Side-chain swaps in a minibinder against the Atg20 PX domain

The target was the PX domain of autophagy-related protein 20 from Gibberella zeae.

Target sequence: YENPKLSILITDAGKSIESGGRYIVYTIKTGDLEVRRRYSEFASLRDALTRLHPTLIVPPIPEKHTMADYAANPTNAKQDQQIIDLRKRMLAVFLNRCRRMEEIRTDGVWWRFFDPNASWS

Starting binder: SEEIFRALKKQFGDDEEFNAQLHAYQMQLMDNDVIGLTEEERARKDKEAFKEFMAFAKRKQAKQ

Co-folded model of the target and the binder:
Amino acid sequence: YENPKLSILITDAGKSIESGGRYIVYTIKTGDLEVRRRYSEFASLRDALTRLHPTLIVPPIPEKHTMADYAANPTNAKQDQQIIDLRKRMLAVFLNRCRRMEEIRTDGVWWRFFDPNASWS
Amino acid sequence: SEEIFRALKKQFGDDEEFNAQLHAYQMQLMDNDVIGLTEEERARKDKEAFKEFMAFAKRKQAKQ
């Protein structure tokens, strides 16, 4: 279950149907767990980890990107998809670097991020 | 190692220049991960990025 070598996958990135396509939602799979998270939730996770572990070098996330907000109004769907795919890969790197850090793996905030039944905020 | 970065962040965590360079270093590591390098190439580029950051950090400590 808590295998430090088990990678975390972001299997999809697309517009949220519930918000009418207002923002991009990432589908994250690790083992049997699957959750959907948007960019601001990744940012909240990183912020929480940085506050809880002030001397730890928490891996970065990509900068907040105005194109991610503009993905709901693309002028070039292929170019927008390339940007979204790159950000998806970067967010996956962030998660996989975090899971290799013992201080993060033992923090309840980390496991709440992957709990589909827990409130995230 | 992680202990070196923890000490530097404890010493310079409020320094804007240090935090910008640490961020640039970490972003270089992320770029090395996502551009499809072999593991050997990635390790070599990460080592180069680490050396550059540590050279900056040593200069910063000397001017403290």
């Amino acid at each position: 279950y808590e295998n430090p070598k088990l990678s975390i996958l972001i299997t999809d990135a697309g517009k949220s149907i519930e918000s009418g396509g207002r923002y991009i939602v990432y589908t994250i799979k690790t083992g049997d767990l699957e959750v959907r998270r948007r960019y601001s939730e990744f940012a909240s996770l990183r912020d929480a980890l940085t506050r809880l572990h002030p001397t730890l070098i928490v891996p970065p996330i990509p900068e907040k990107h105005t194109m991610a907000d503009y993905a709901a109004n693309p002028t070039n769907a292929k170019q927008d998809q390339q940007i979204i795919d790159l950000r998806k890969r970067m967010l996956a790197v962030f998660l996989n670097r975090c899971r290799r850090m013992e201080e993060i793996r033992t923090d309840g905030v980390w496991w709440r991020f992957f709990d589909p039944n827990a409130s995230w905020s | 190692s992680e202990e070196i970065f923890r000490a530097l962040k404890k010493q310079f965590g409020d320094d804007e220049e240090f935090n910008a360079q640490l961020h640039a270093y970490q972003m270089q590591l992320m770029d090395n991960d996502v551009i499809g390098l072999t593991e050997e190439e990635r390790a070599r580029k990460d080592k180069e990025a680490f050396k550059e950051f540590m050279a900056f950090a040593k200069r910063k400590q000397a001017k403290q």

All structures and binding outcomes here were computed predictions, and none was measured in the lab.

The first variant made the swap R6Y in the binder's first helix, where the arginine formed a salt bridge with target E103. Computed binding went down, and the starting design remained the incumbent, the best so far. The variant could not be placed reliably on the target, but losing the charge pair was a plausible cause.

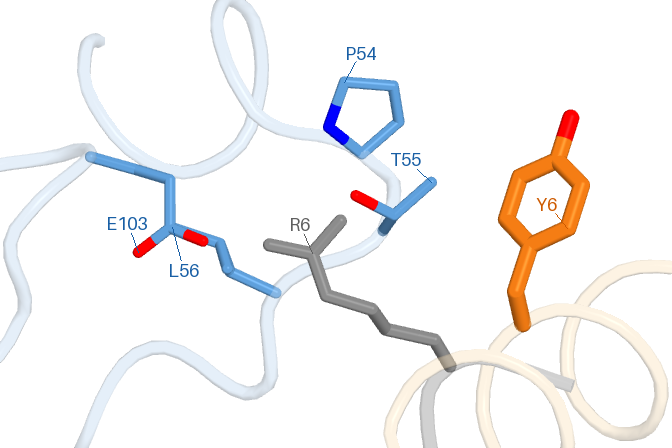
R6Y near target P54, T55, L56 and E103, with the old side chain gray, the new one orange and target residues blue. The close-ups each come from a single predicted structure, whose polar contacts are dashed; some don't hold up in repeat predictions, and the text doesn't count them.

Next came D31Y and D33E in helix 2. D31 only grazed target M90, while D33 lay against target V93 and paired with R97. Predicted binding improved greatly, and this became the incumbent. Y31 packed against M90, and E33 kept both of the aspartate's contacts. A ring may have suited the methionine better than a carboxylate did, and glutamate may have reached R97 more easily, but neither swap was tried alone.

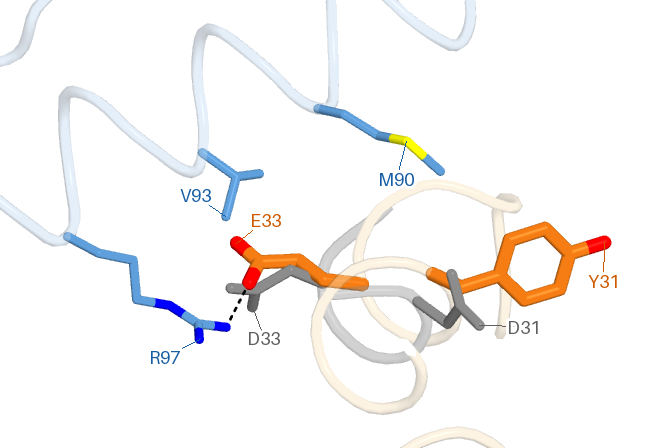
D31Y and D33E with target M90, V93 and R97.

M27I changed a helix 2 residue resting on target P60, and I35R a loop residue skimming target L86. The pair was predicted to diminish binding and was dropped. I27 still met P60, R35 found no lasting partner, and binder V34 lost target M90. Either swap could have been responsible.

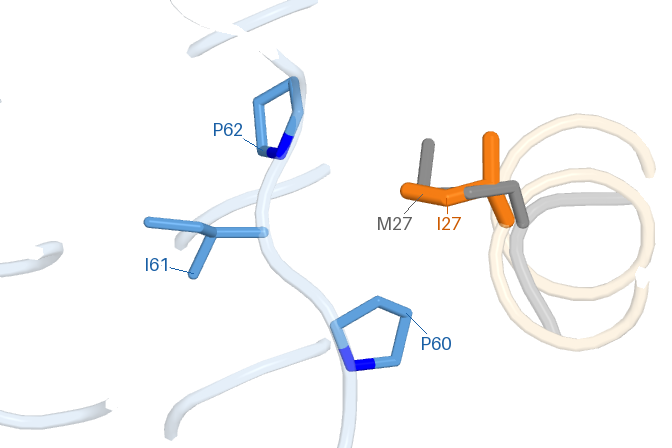
M27I with target P60, I61 and P62.

Y31F removed the hydroxyl from the ring lying on target M90. Predicted binding was essentially unchanged, so tyrosine stayed. Phenylalanine made the same contact, suggesting that the hydroxyl contributed little.

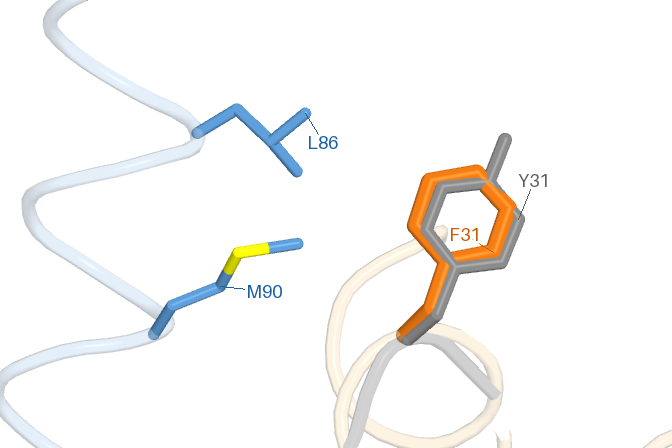
Y31F with target L86 and M90.

A43K altered a helix 3 position with no stable contact to the target. Computed binding held level, and the incumbent stood. The lysine did not engage the target either, which probably explained the indifference.

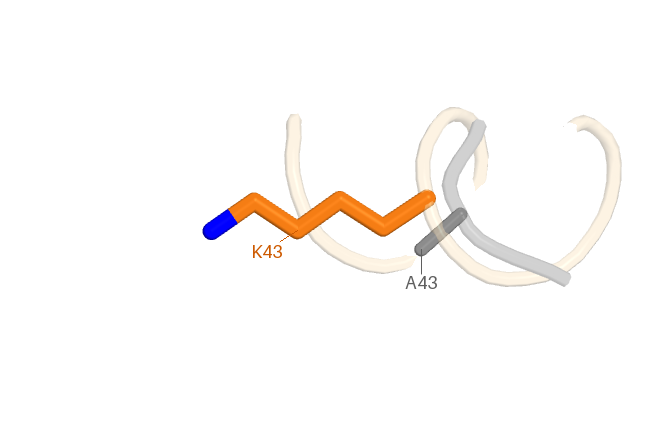
A43K, with no target residue close enough to draw.

G13L put a side chain on a loop glycine that had no consistent target partner. Computed binding went up, and the swap was carried forward. The leucine settled against target P54, likely extending the interface with a small hydrophobic contact.

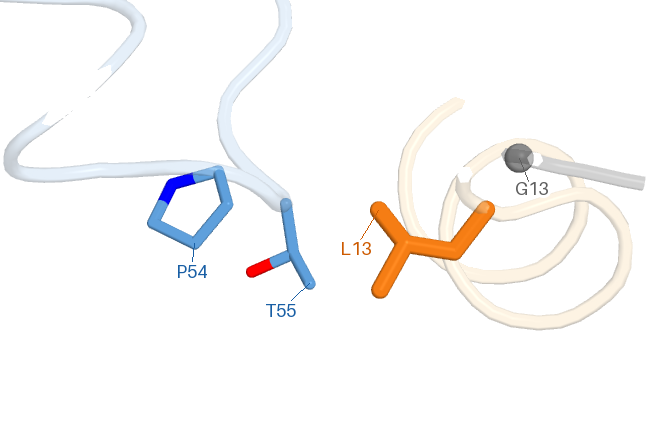
G13L with target P54 and T55.

Q26M replaced a helix 2 glutamine that hydrogen-bonded to the backbone of target V58 and touched P60. Predicted binding stayed about the same, and glutamine was retained. Methionine lay across target I57, P59 and P60, so added packing may have offset the missing hydrogen bond.

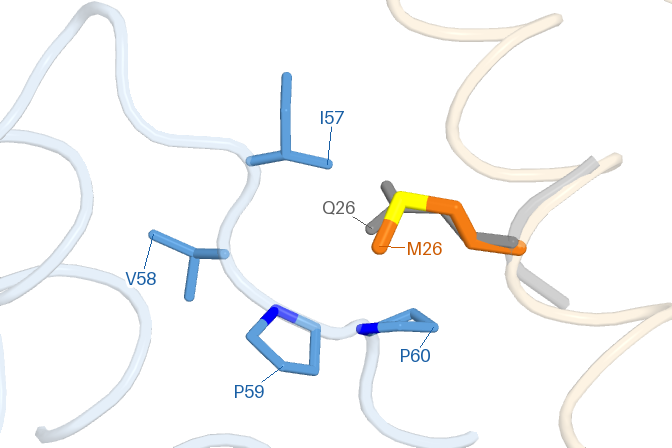
Q26M with target I57, V58, P59 and P60.

The same Q26M swap was then combined with E2L, at a helix 1 glutamate that just brushed target M101. The incumbent stayed, as computed binding hardly moved. L2 reached target I57 and M26 touched I57 and P60, but more nonpolar surface around I57 apparently offered no net gain.

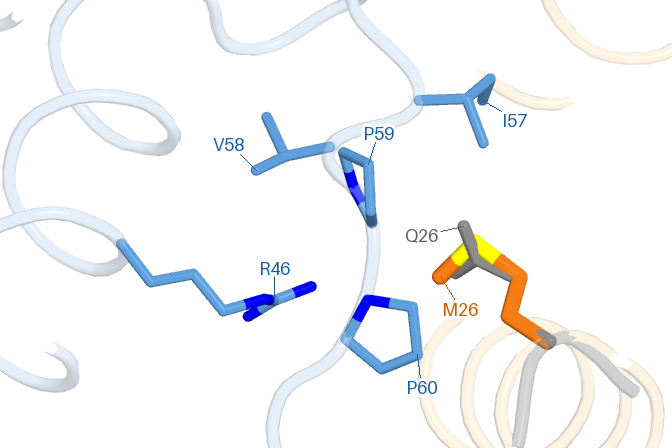
Q26M with target R46, I57, V58, P59 and P60.

Q26F put a ring in place of that glutamine, beside target V58 and P60. This left predicted binding about where it was and was not adopted. F26 packed against target I57 and P60, while binder L13 lost target P54. The position seemed to accept bulk without rewarding it.

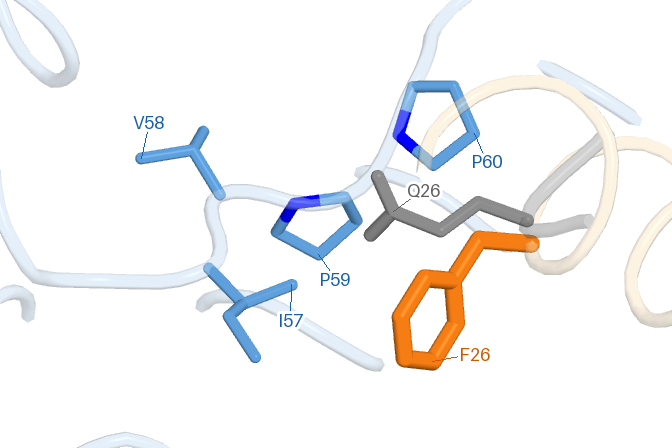
Q26F with target I57, V58, P59 and P60.

Another variant joined E2M, at the edge of target M101, with E33Y, at the glutamate contacting target V93 and R97. Computed binding was much the same, and neither swap was kept. M2 reached target I57, and Y33 held V93 without the salt bridge. Either that bridge was dispensable, or gains such as binder M27 meeting target I61, P62 and M90 compensated.

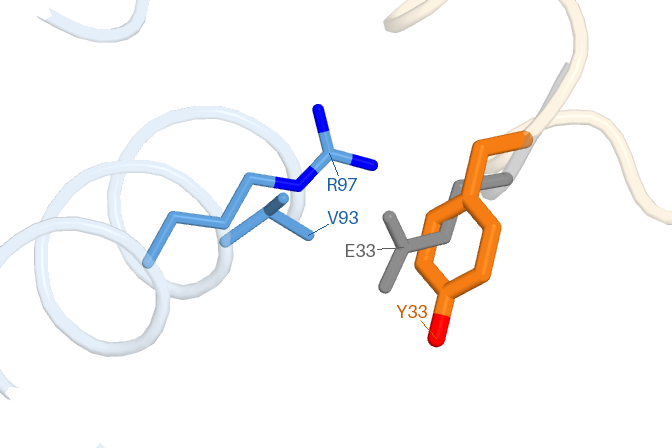
E33Y with target V93 and R97.

Y31K came with R42E. In the incumbent's model, Y31 only lightly met target M90, and R42 in helix 3 sat near the like-charged target R97. No real change in binding was predicted, so the incumbent held. K31 packed against M90, presumably through its aliphatic stem, and E42 had no persistent contact. Removing the apparent repulsion brought no benefit in this pairing.

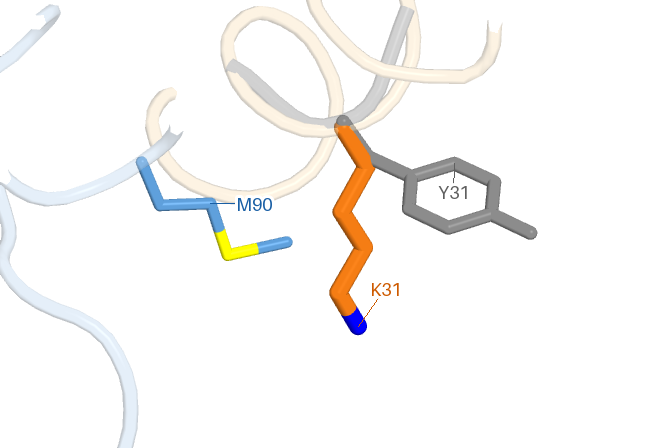
Y31K with target M90.

Q28M in helix 2 and A43K in helix 3 both replaced residues without a regular target partner. Predicted binding was effectively unchanged, and both were set aside. The new side chains also stayed off the target, probably leaving them little to influence.

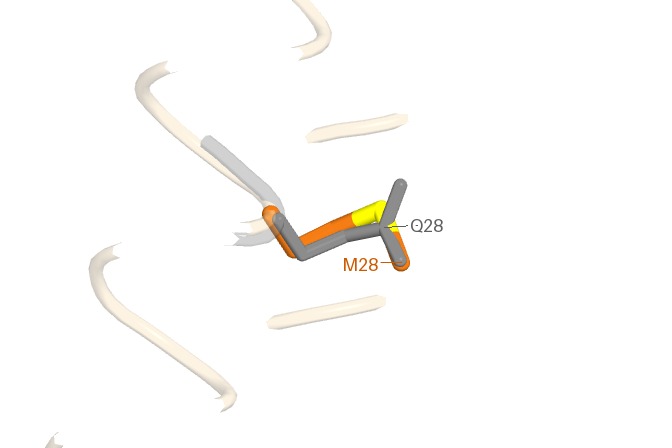
Q28M, with no target residue near enough to show.

In helix 1, F5I and K9L changed a phenylalanine on target I57 and a lysine on target T55 and I57. Computed binding stayed level, leaving the incumbent in place. I5 kept I57, whereas L9 kept only T55. Binder R6 picked up contacts with target T55, L56 and I57, perhaps making up the difference.

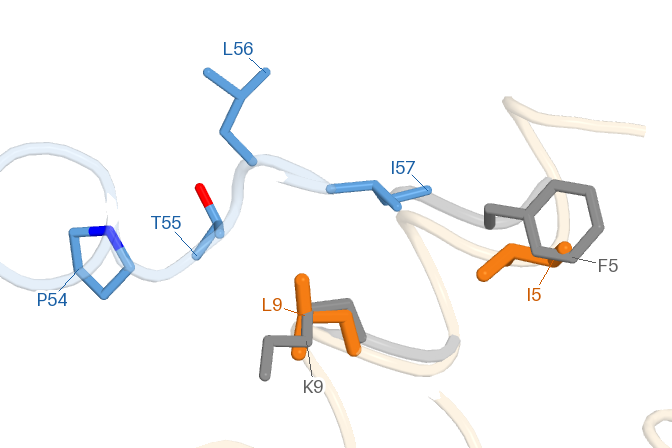
F5I and K9L with target P54, T55, L56 and I57.

F5Y and K9Y replaced the same two residues over target T55 and I57. Predicted binding was reduced, and the variant was discarded. Y5 scarcely reached I57, while Y9 kept the lysine's contacts and hydrogen-bonded to the backbone of target P54. However, binder R6 lost its salt bridge to target E103, and binder L13 came off P54. Fitting the two tyrosines may have displaced useful neighbors.

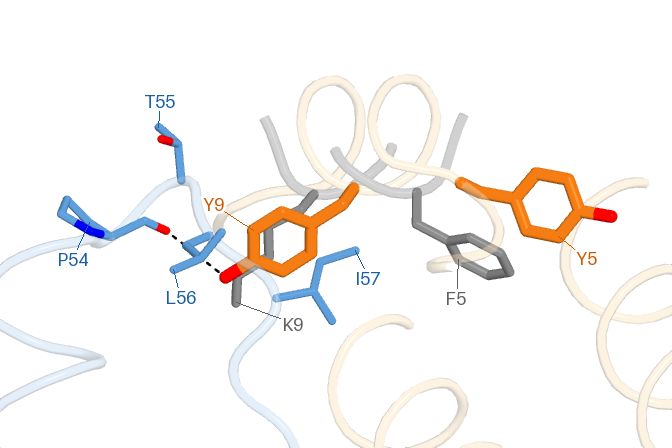
F5Y and K9Y with target P54, T55, L56 and I57.

K9I, again over target T55 and I57, was paired with V34Y in helix 2. The valine nestled among target L86, R89 and M90, with a backbone hydrogen bond to R89. Computed binding fell sharply, and the incumbent stayed. No trustworthy bound arrangement emerged, so contacts could not explain the drop. Tyrosine may have been too large for the valine's site, though K9I could not be cleared.

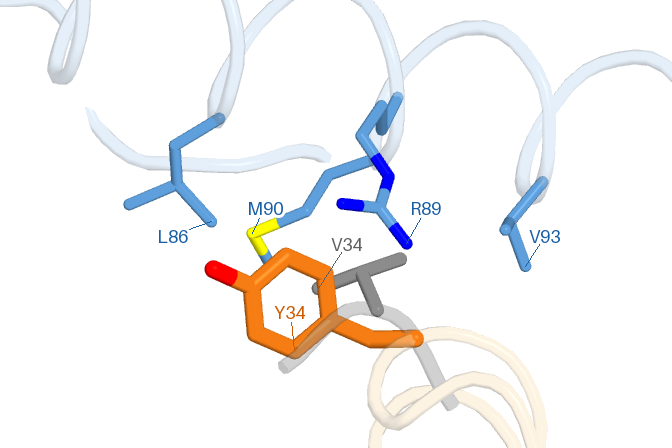
V34Y with target L86, R89, M90 and V93.

M27I was then tried alone, at the methionine on target P60. It was predicted to diminish binding and was not retained. I27 still touched P60, but binder V34 lost target L86 and M90. The stiffer, beta-branched side chain may have shifted how the helix sat, loosening the packing two turns away.

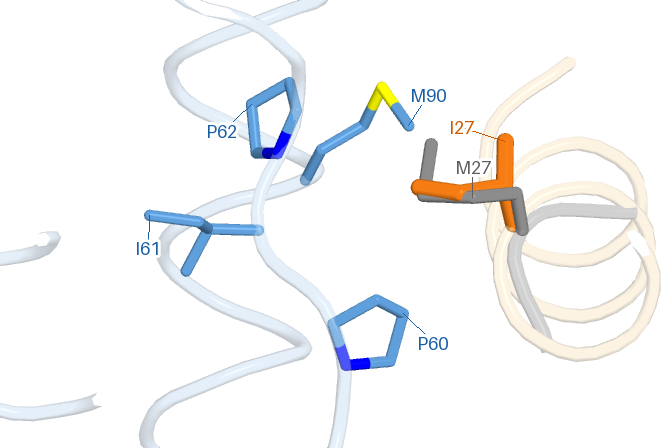
M27I with target P60, I61, P62 and M90.

F5L and H23D changed the phenylalanine on target I57 and a helix 2 histidine in marginal contact with target P60. Together they were predicted to boost binding, making a new incumbent. D23 formed a salt bridge with target R46 and packed against P60, while L5 only grazed I57. The new charge pair was the likelier reason, although the swaps were not separated.

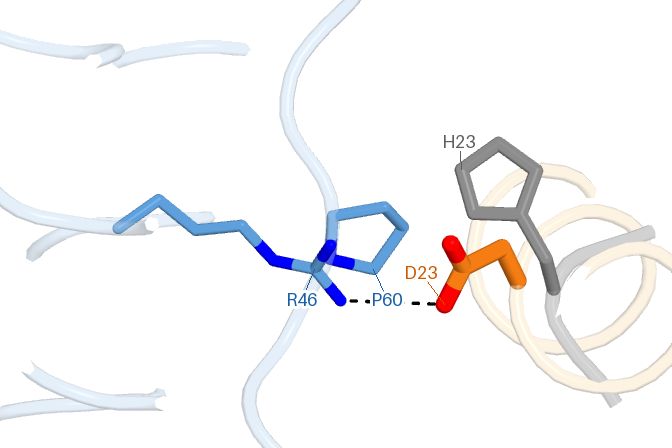
H23D with target R46 and P60.

N19K and Q26V, both in helix 2, replaced an asparagine with no sustained contact and the glutamine now resting on target I57 and P60. Computed binding showed little change, and neither was taken up. K19 remained unengaged and V26 touched target P59 and P60, again suggesting that position 26 was tolerant.

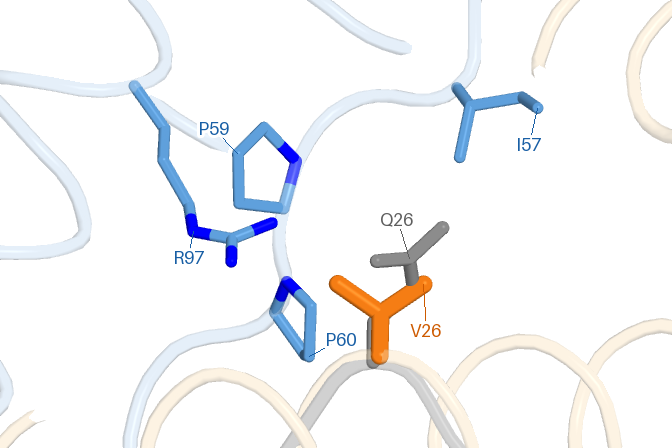
Q26V with target I57, P59, P60 and R97.

L22W was combined with M27I in helix 2, where L22 lay on target I57 and M27 now spanned target P60, I61, P62 and M90. Predicted binding was greatly reduced, and the variant was rejected. Both new residues kept those contacts, and I27 added target Y70. Yet binder R6 lost target E103, and binder K9 and K10 lost target T55. The bulky tryptophan may have pushed helix 1 away, adding to the cost seen for M27I alone.

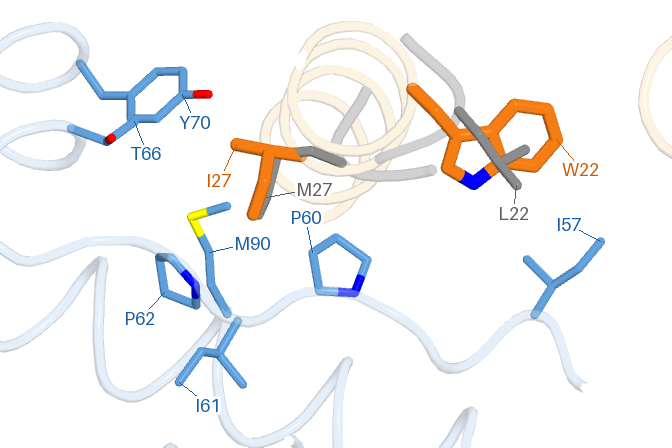
L22W and M27I with target I57, P60, I61, P62, T66, Y70 and M90.

The best design overall carried F5L, G13L, H23D, D31Y and D33E. Its predicted binding was far better than that of the start, and its interface was modelled with confidence.

Final binder: SEEILRALKKQFLDDEEFNAQLDAYQMQLMYNEVIGLTEEERARKDKEAFKEFMAFAKRKQAKQ

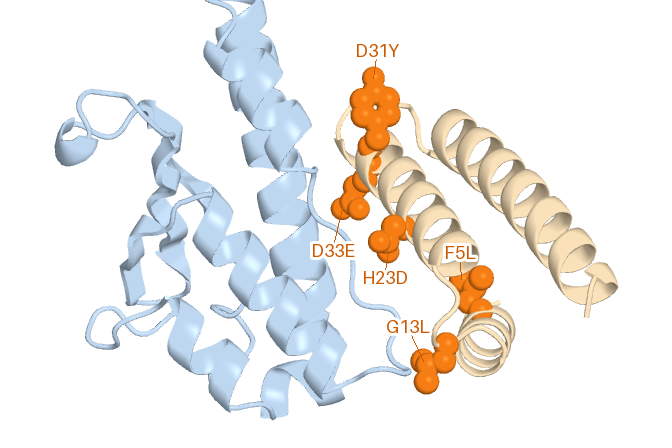
The final complex, with the target pale blue, the binder pale orange and side chains that differ from the start as orange spheres.

Overall, the predictions favored a nonpolar center flanked by complementary charges. In helix 2, flexible methionines at 27 and 30 together covered the target's P59 to P62 loop and the helix face around M90, V93 and F94. Beside them, binder L22 covered target I57, and a compact V34 sat at target R89. Position 31 was served by a side chain able to pack against target M90, whether tyrosine, phenylalanine or, alongside R42E, lysine. Binder K9 and K10 lay on target T55, and a leucine at 13, reaching target P54, gave the only predicted gain traceable to a single swap. The favored design also set acids at 23 and 33 opposite target R46 and R97, and an arginine at 6 opposite target E103, though the acid at 33 was replaceable in one pairing.

Position 26 accepted varied side chains, and swaps away from the target at 19, 28 and 43 added nothing. The predictions disfavored tyrosine at 6 and isoleucine at 27, as well as the paired swaps that put tyrosines at 5 and 9, tryptophan at 22 or tyrosine at 34.